Student: Which surface of the target, an AP2 domain-containing protein from Stenotrophomonas, does this nanobody cover? Here are the sequences.

Target: MRRKLGEWEVWSSVENDGGPTYRTAIWVKHEGRGIIRAHYLQGFRHNQAEEATRFIEQQLNDVTGVSVDGTLRIR

Starting nanobody: QVQLQESGGGLVQAGGSLRLSCVASGRTFSSDMDVWFRQAPGKERKFVAAIEGKTTSSAESVKGRFTISRDNAKNTVHLQMNSLKPEDTAVYYCHSFDDPYNLVYWGKGTQVTVSS

Folding the sequences together gives this model.
Amino acid sequence: MRRKLGEWEVWSSVENDGGPTYRTAIWVKHEGRGIIRAHYLQGFRHNQAEEATRFIEQQLNDVTGVSVDGTLRIR
Amino acid sequence: QVQLQESGGGLVQAGGSLRLSCVASGRTFSSDMDVWFRQAPGKERKFVAAIEGKTTSSAESVKGRFTISRDNAKNTVHLQMNSLKPEDTAVYYCHSFDDPYNLVYWGKGTQVTVSS
């Protein structure tokens, strides 16, 4: 799922490094400024990719904006 | 299952050039976003360059010096690095995003060391 917030593109990801759990992140991209950042959500563990996907997509929907340095604003 | 393999790193003098490669198995590099990141010791991974379709972008610190490209015939993404500086020293990682699930695939990295 991808969202556009002003000049920022914002999307979610799920990744696994070979262990039993998945990490979730919110990514931001500003095309004009050459910024791409990942914001990993700490303190959450997911045993299945589908669960992780539902979780991070809900968090993505709560993002209200992105500051000039790529920091998330969440409501 | 997607696997990424970086290569092309090494030791080079300042002002020199290197060309990094990232080969994927299990998917085709095409319209998905592929990204190079780098990580210096003790620092966070930082964006270097991205390609999505035919559109490319790069971090300000490497603009004009580094060029990302994709060779679909060889299923390979490249990073051409010119005018290298000691501050470019890092492990360089290839990422790929798998649409529609946005799964992130990481390579193992390739070391680039630029001597003064």

Tutor: It covers a set of strands bearing the target's Trp11, Val14, Glu15, Trp27, Lys29 and Ile36, along with Arg2 in a loop. Numbering runs sequentially along each chain, with no antibody scheme. All structures and binding outcomes here are model predictions, not laboratory measurements.

Student: Round one makes Phe97Glu/Leu103Phe in the nanobody's CDR3. Phe97 rests on the target's Trp11 and Trp27, and Leu103 on its Val14. What happens?

Tutor: By the model, this variant is less likely to bind, and it has no reliable placement. A charge beside two tryptophans may be costly, but the substitutions can't be separated.

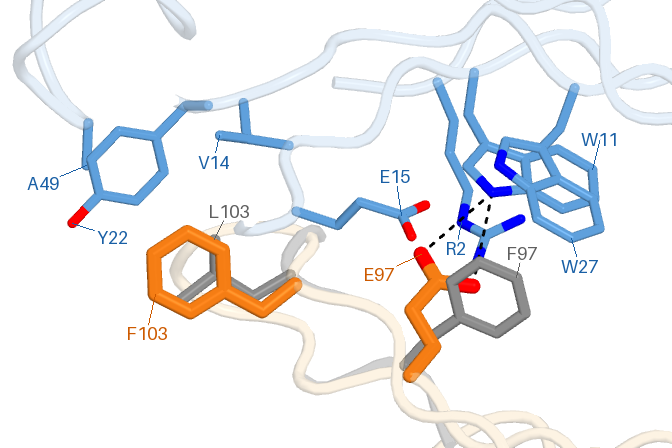
Phe97Glu/Leu103Phe near target Trp11, Val14 and Trp27, with old side chains gray, new ones orange and target residues blue. Here and below, any dashes link polar atoms that lie close in one sampled model; a bond that most other predictions lack is treated as absent in the text.

Student: What about Phe97Leu/Asn102Gly/Leu103Ile? Besides those same contacts, it involves Asn102, which hydrogen-bonds to the backbone of target Ser12.

Tutor: The predicted chance of binding falls. The model can't settle on a complex, so the cause stays unclear.

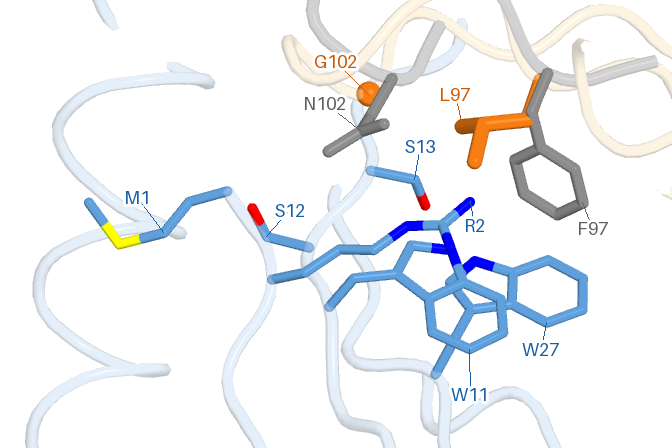
Asn102Gly and Phe97Leu near target Trp11, Ser12 and Trp27.

Student: Val104 makes a backbone hydrogen bond with target Val14. How does Val104Phe fare?

Tutor: It is about as likely to bind in the model, though its placement is uncertain. We keep the starting design.

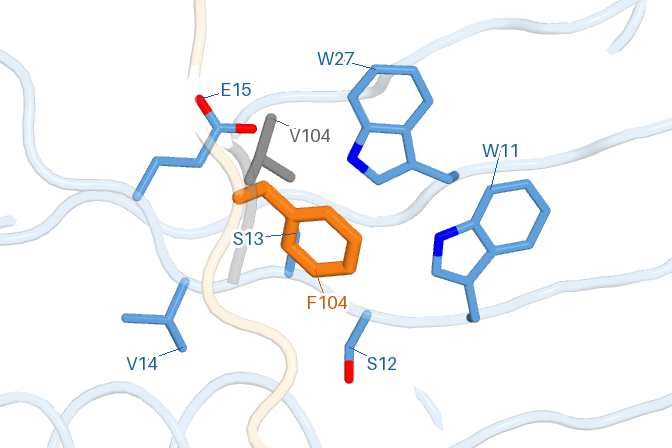
Val104Phe near target Ser13, Val14 and Glu15.

Student: And Phe97Gln/Val104Ser, replacing both the ring on the target's tryptophans and that valine?

Tutor: The model finds it far more likely to bind, making it the best design so far. Gln97 hydrogen-bonds to target Trp11, while Ser104 keeps the backbone bond and adds one to target Glu15. The nanobody's Met33 and Trp106 also gain contacts with target Trp27 and Tyr40, respectively. Satisfying polar groups probably helps, though neither substitution can take sole credit.

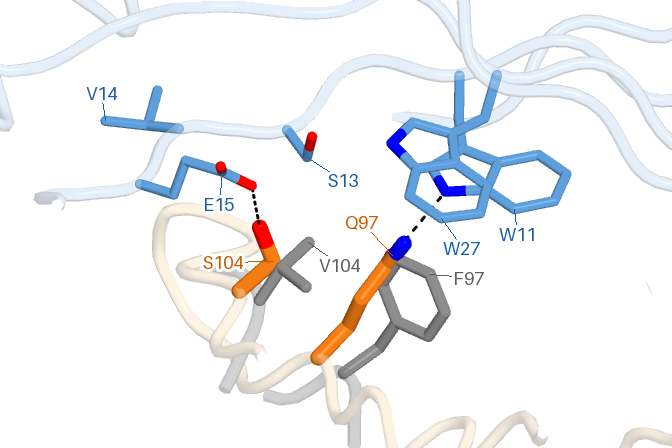
Phe97Gln/Val104Ser near target Trp11, Val14 and Glu15.

Student: Met33, in CDR1, now lies against target Trp11 and Trp27. What does Met33Asp do?

Tutor: Binding becomes far less likely, by the model. Asp33 forms a salt bridge with target Arg2, but the nanobody's Glu52 loses its own. One bridge seemingly just replaces another, at the cost of nonpolar cover for the tryptophans.

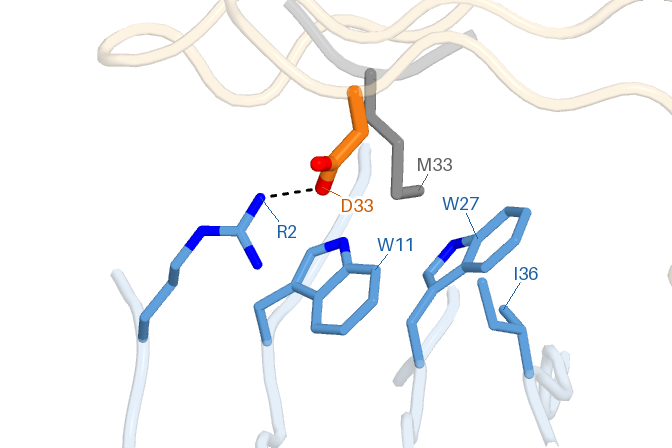
Met33Asp near target Arg2, Trp11 and Trp27.

Student: Next is Leu103Lys, at the leucine touching target Val14.

Tutor: That is predicted to be less likely to bind. Lysine only grazes Val14, Met33 leaves target Trp27, and Glu52 again loses target Arg2. This nonpolar spot probably suits a charge poorly.

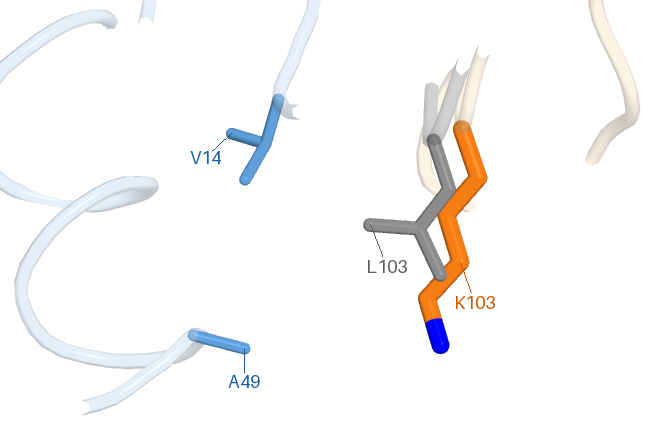
Leu103Lys near target Val14 and Ala49.

Student: Round seven is Ala50Leu/Asn102Gln/Ser104Glu. Ala50 skims target Ile36, the other two bond to target Val14 through their backbones, and Ser104 also bonds to target Glu15.

Tutor: The model rates it far less likely to bind. Yet Leu50 reaches target Lys29, Gln102 keeps its backbone bond, and Glu104 hydrogen-bonds to target Ser13 and Tyr40. Glu104 also presses against the acidic Glu15, which loses its bond to the nanobody's Trp106. Repulsion might outweigh the added contacts.

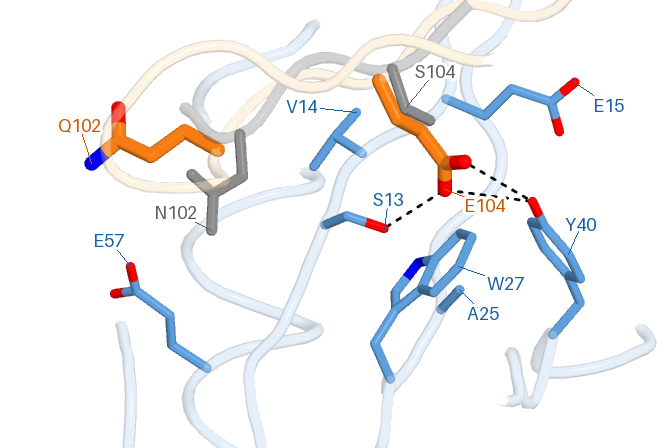
Ser104Glu and Asn102Gln near target Ser13, Glu15 and Tyr40.

Student: Tyr101Trp/Ser104Asp changes that serine again, plus a tyrosine brushing target Val14 and Thr53. The result?

Tutor: Its computed chance of binding drops steeply, and no dependable complex emerges. Another acid near target Glu15 is a suspect, but the bulky tryptophan could contribute.

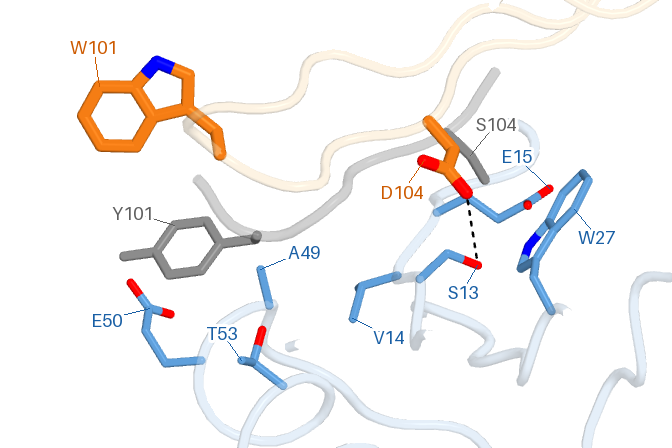
Tyr101Trp/Ser104Asp near target Val14, Glu15 and Thr53.

Student: What if Ser104Asn alone replaces the partner of target Glu15?

Tutor: It is far less likely to bind, according to the model, and its position is unresolved. Polarity alone is evidently insufficient; serine's short reach and hydroxyl may be what fit.

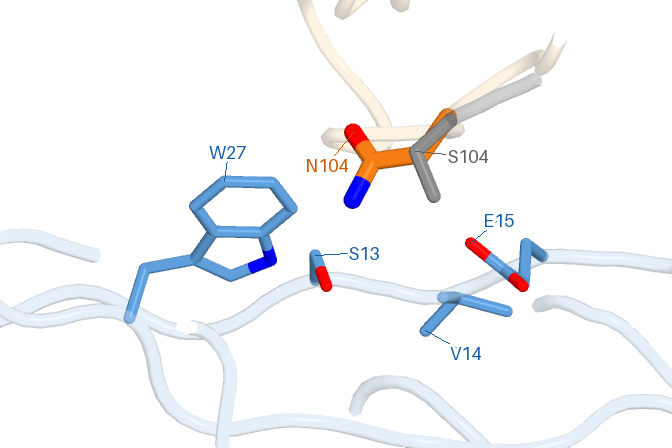
Ser104Asn near target Ser13, Val14 and Glu15.

Student: Ser57Arg/Ser58Asp/Ser104His adds two CDR2 substitutions, at serines lightly touching target Lys29 and Gly34, respectively. How does it compare?

Tutor: Predicted binding is much less likely. Arg57 makes a salt bridge with target Glu31 but sits near the positive Lys29, and Asp58 still just skims Gly34. His104 leans on target Ser13, Glu15 and Trp27 without serine's hydrogen bonds. Either the repulsion or those lost bonds could be responsible.

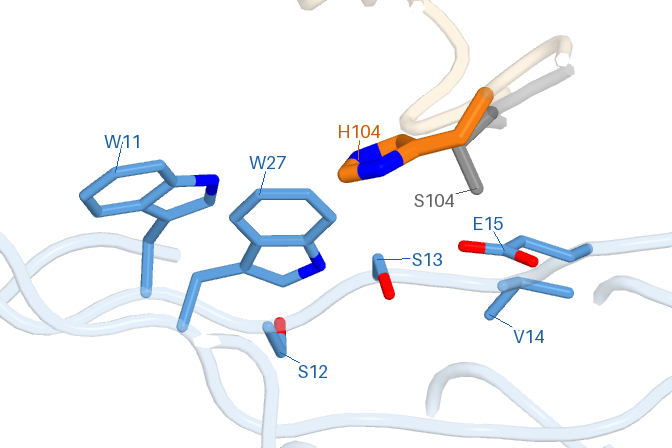
Ser104His near target Ser13, Glu15 and Trp27.

Student: Gln97 hydrogen-bonds to target Trp11. What comes of Gln97Val?

Tutor: The model makes binding far less likely and offers no trustworthy arrangement. Valine's side chain can't form that bond, which suggests glutamine matters in its own right.

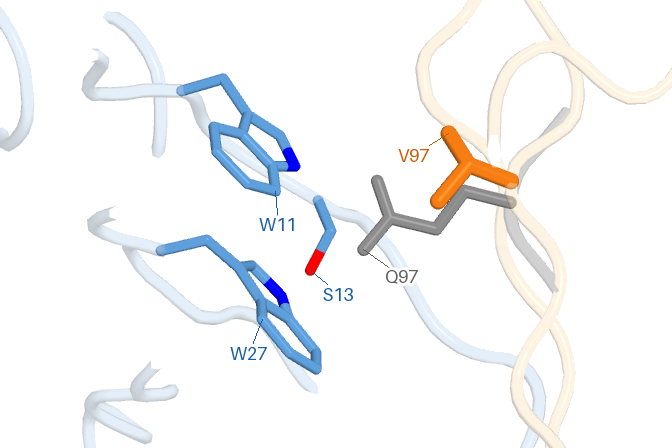
Gln97Val near target Trp11 and Trp27.

Student: And Leu103Asp/Ser104Asp, at the pair contacting target Val14 and Glu15?

Tutor: This one is far less likely to bind in the model, with no clear placement. Acids plausibly suit neither the nonpolar valine nor the negative glutamate.

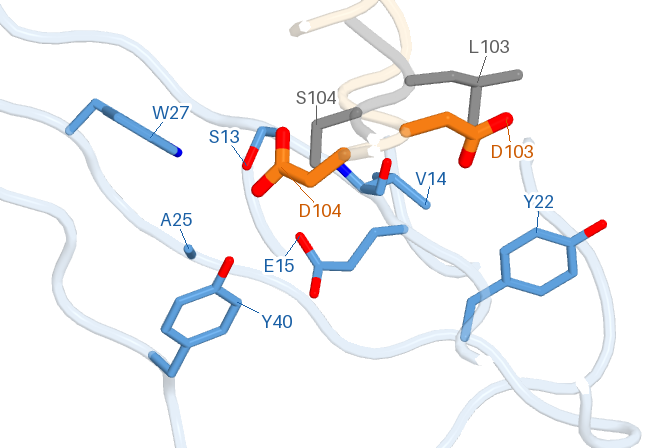
Leu103Asp/Ser104Asp laid onto the earlier design's pose, near target Val14 and Glu15.

Student: Round thirteen is Gln97Asp/Tyr101Phe/Ser104Gly. Those residues bond to target Trp11, brush Val14 and Thr53, and bond to Val14 and Glu15, respectively.

Tutor: The predicted likelihood of binding falls sharply. The complex is too uncertain to read, though removing the glutamine and serine together could explain it.

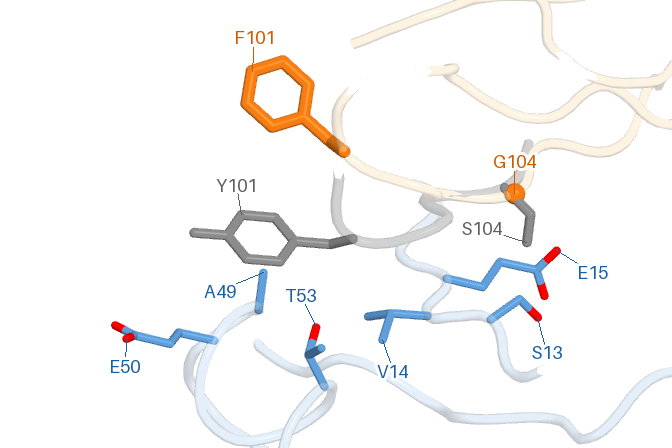
Ser104Gly and Tyr101Phe near target Val14, Glu15 and Thr53.

Student: Ala59 hardly meets target Gly34. What does Ala59Tyr bring?

Tutor: A design less likely to bind, by the model. Tyrosine touches Gly34 just as faintly, so the contacts don't explain the decline.

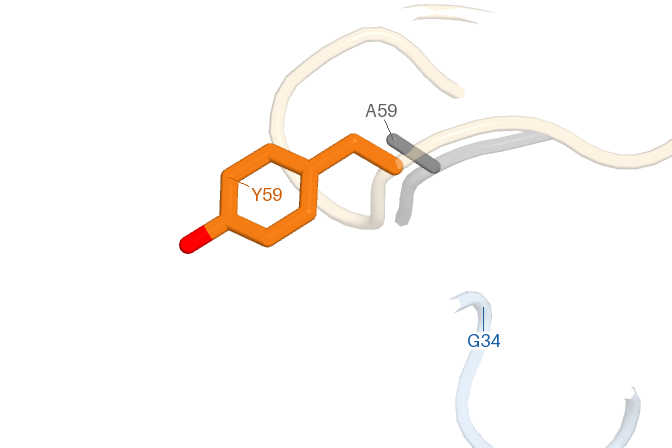
Ala59Tyr near target Gly34.

Student: Then Ser57Lys/Ser104Leu, at the serine grazing target Lys29 and the one bonded to target Glu15?

Tutor: It comes out far less likely to bind, with no convincing predicted complex. Lys57 might repel Lys29, and Leu104 has no hydroxyl for Glu15.

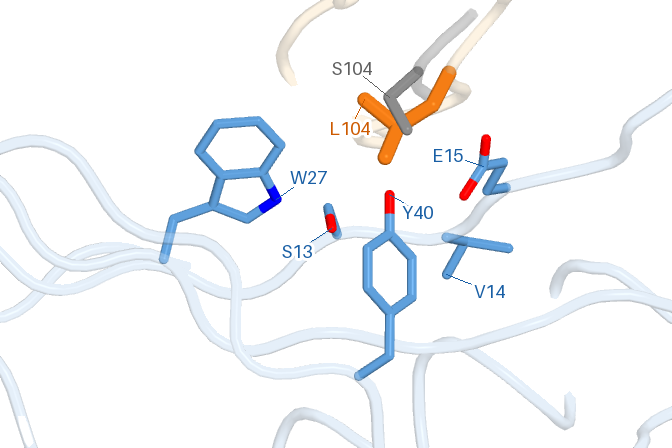
Ser104Leu near target Val14, Glu15 and Trp27.

Student: What about Ser57Leu alone, replacing that light touch on target Lys29?

Tutor: By the model it is far more likely to bind, and becomes the best design so far. Leu57 nestles against target Lys29, Glu31, Gly34 and Ile36. Lysine and glutamate have nonpolar stems, so leucine probably covers a greasy patch that serine left open. The nanobody's Glu52 also no longer sits close to the like-charged target Glu9.

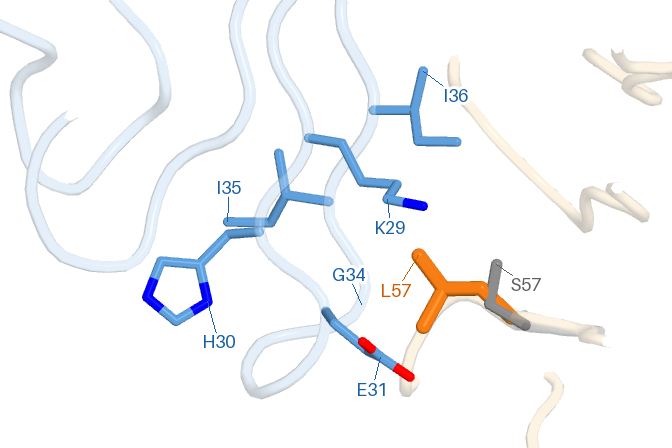
Ser57Leu near target Lys29, Glu31, Gly34 and Ile36.

Student: Now Thr55Ser/Asn102Gly/Leu103Phe. Thr55 skims target Glu31, Asn102 bonds to the backbone of target Ser12 and Val14, and Leu103 rests on Val14.

Tutor: The modelled chance of binding is about unchanged, so these aren't kept. Phe103 extends to target Tyr22 and Ala49, while Gly102 loses the hydrogen bonds and Ser55 has no lasting contact. Gain and loss may cancel.

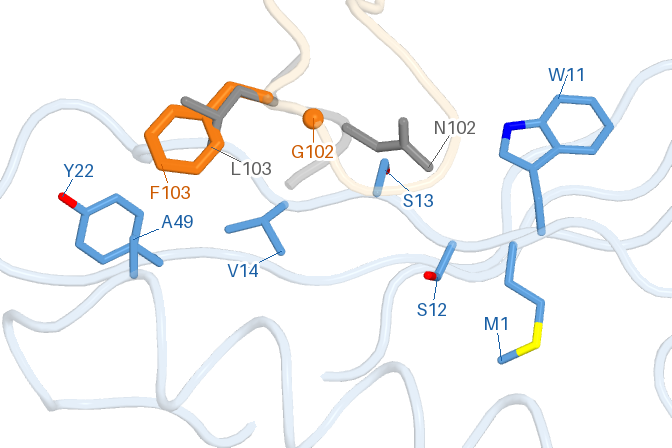
Asn102Gly and Leu103Phe near target Ser12, Val14, Tyr22 and Ala49.

Student: And Asp99Phe/Tyr101Thr/Leu103Phe? Asp99 has no stable partner, Tyr101 now lies against target Thr53, and Leu103 is on target Val14.

Tutor: This is more likely to bind, the model says, and is the new best design so far. Phe99 lies on target Arg2 and Trp11, and Phe103 on Val14 and Ala49. Thr101 makes no steady contact, and Glu52 loses its bridge to target Lys29. The added aromatic packing probably outweighs those losses, though no substitution is isolated.

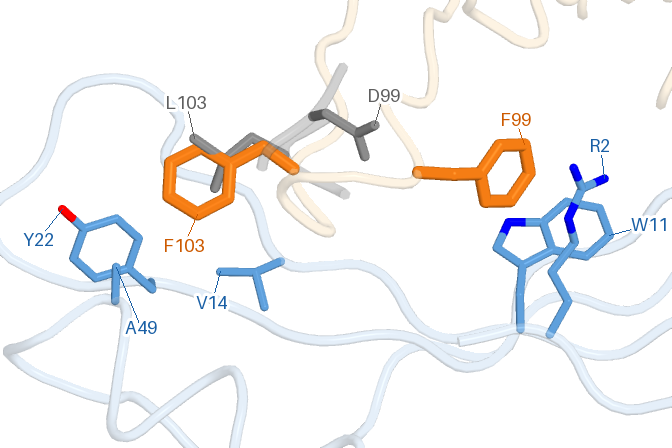
Asp99Phe and Leu103Phe near target Arg2, Trp11, Val14 and Ala49.

Student: What does Thr55Ser do by itself, at that faint contact with target Glu31?

Tutor: Binding is about as likely as before in the model. Ser55 has no persistent partner, suggesting this position contributes little, and threonine stays.

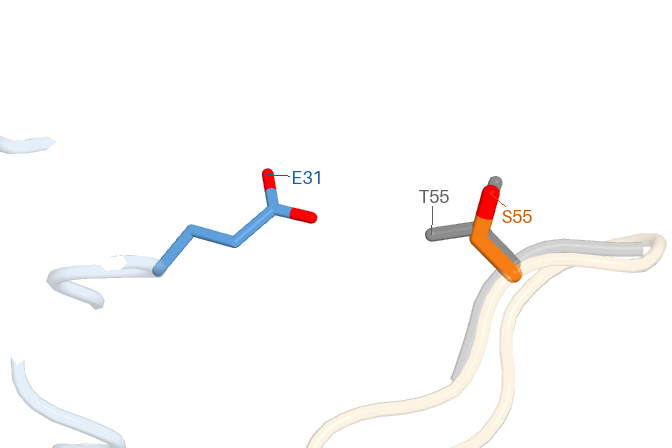
Thr55Ser near target Glu31.

Student: Which design is best overall?

Tutor: The one from round eighteen, carrying Ser57Leu/Phe97Gln/Asp99Phe/Tyr101Thr/Leu103Phe/Val104Ser. It is predicted to be far more likely to bind than the start, and the model is confident of its interface.

Final nanobody: QVQLQESGGGLVQAGGSLRLSCVASGRTFSSDMDVWFRQAPGKERKFVAAIEGKTTLSAESVKGRFTISRDNAKNTVHLQMNSLKPEDTAVYYCHSQDFPTNFSYWGKGTQVTVSS

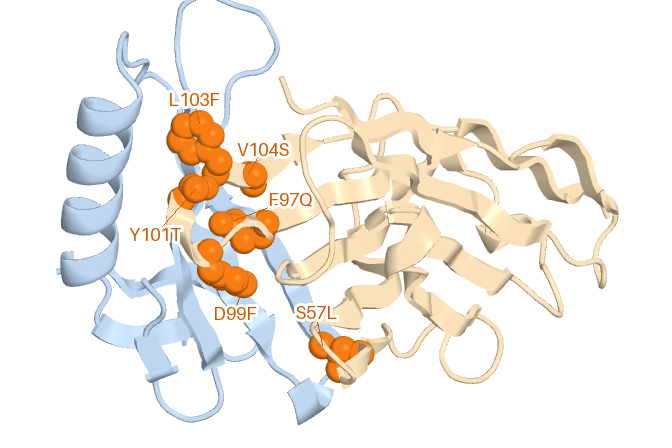
The final complex, with the target pale blue, the nanobody pale orange and side chains that differ from the start as orange spheres.

Student: So what does this target want from a binder?

Tutor: The predictions favor precise hydrogen bonds flanked by nonpolar packing. In CDR3, they favor Gln97 bonding to target Trp11, and the small Ser104 bonding to target Glu15 while its backbone, like Asn102's, pairs with target Val14.

Around that, they favor Leu57 on the target's Lys29 and Ile36 patch, Met33 on Trp11 and, less certainly, phenylalanines at 99 and 103. The framework helps too: Phe37 and Trp106 cover target Trp27, and Phe47 covers Gly34 to Ile36. The nanobody's Glu52 keeps a salt bridge with target Arg2.

They argue against aspartate at 33, lysine at 103, tyrosine at 59, and replacing Gln97 or Ser104. Positive residues at 57 and acids at 104 also look unfavorable, though they only appear alongside other substitutions.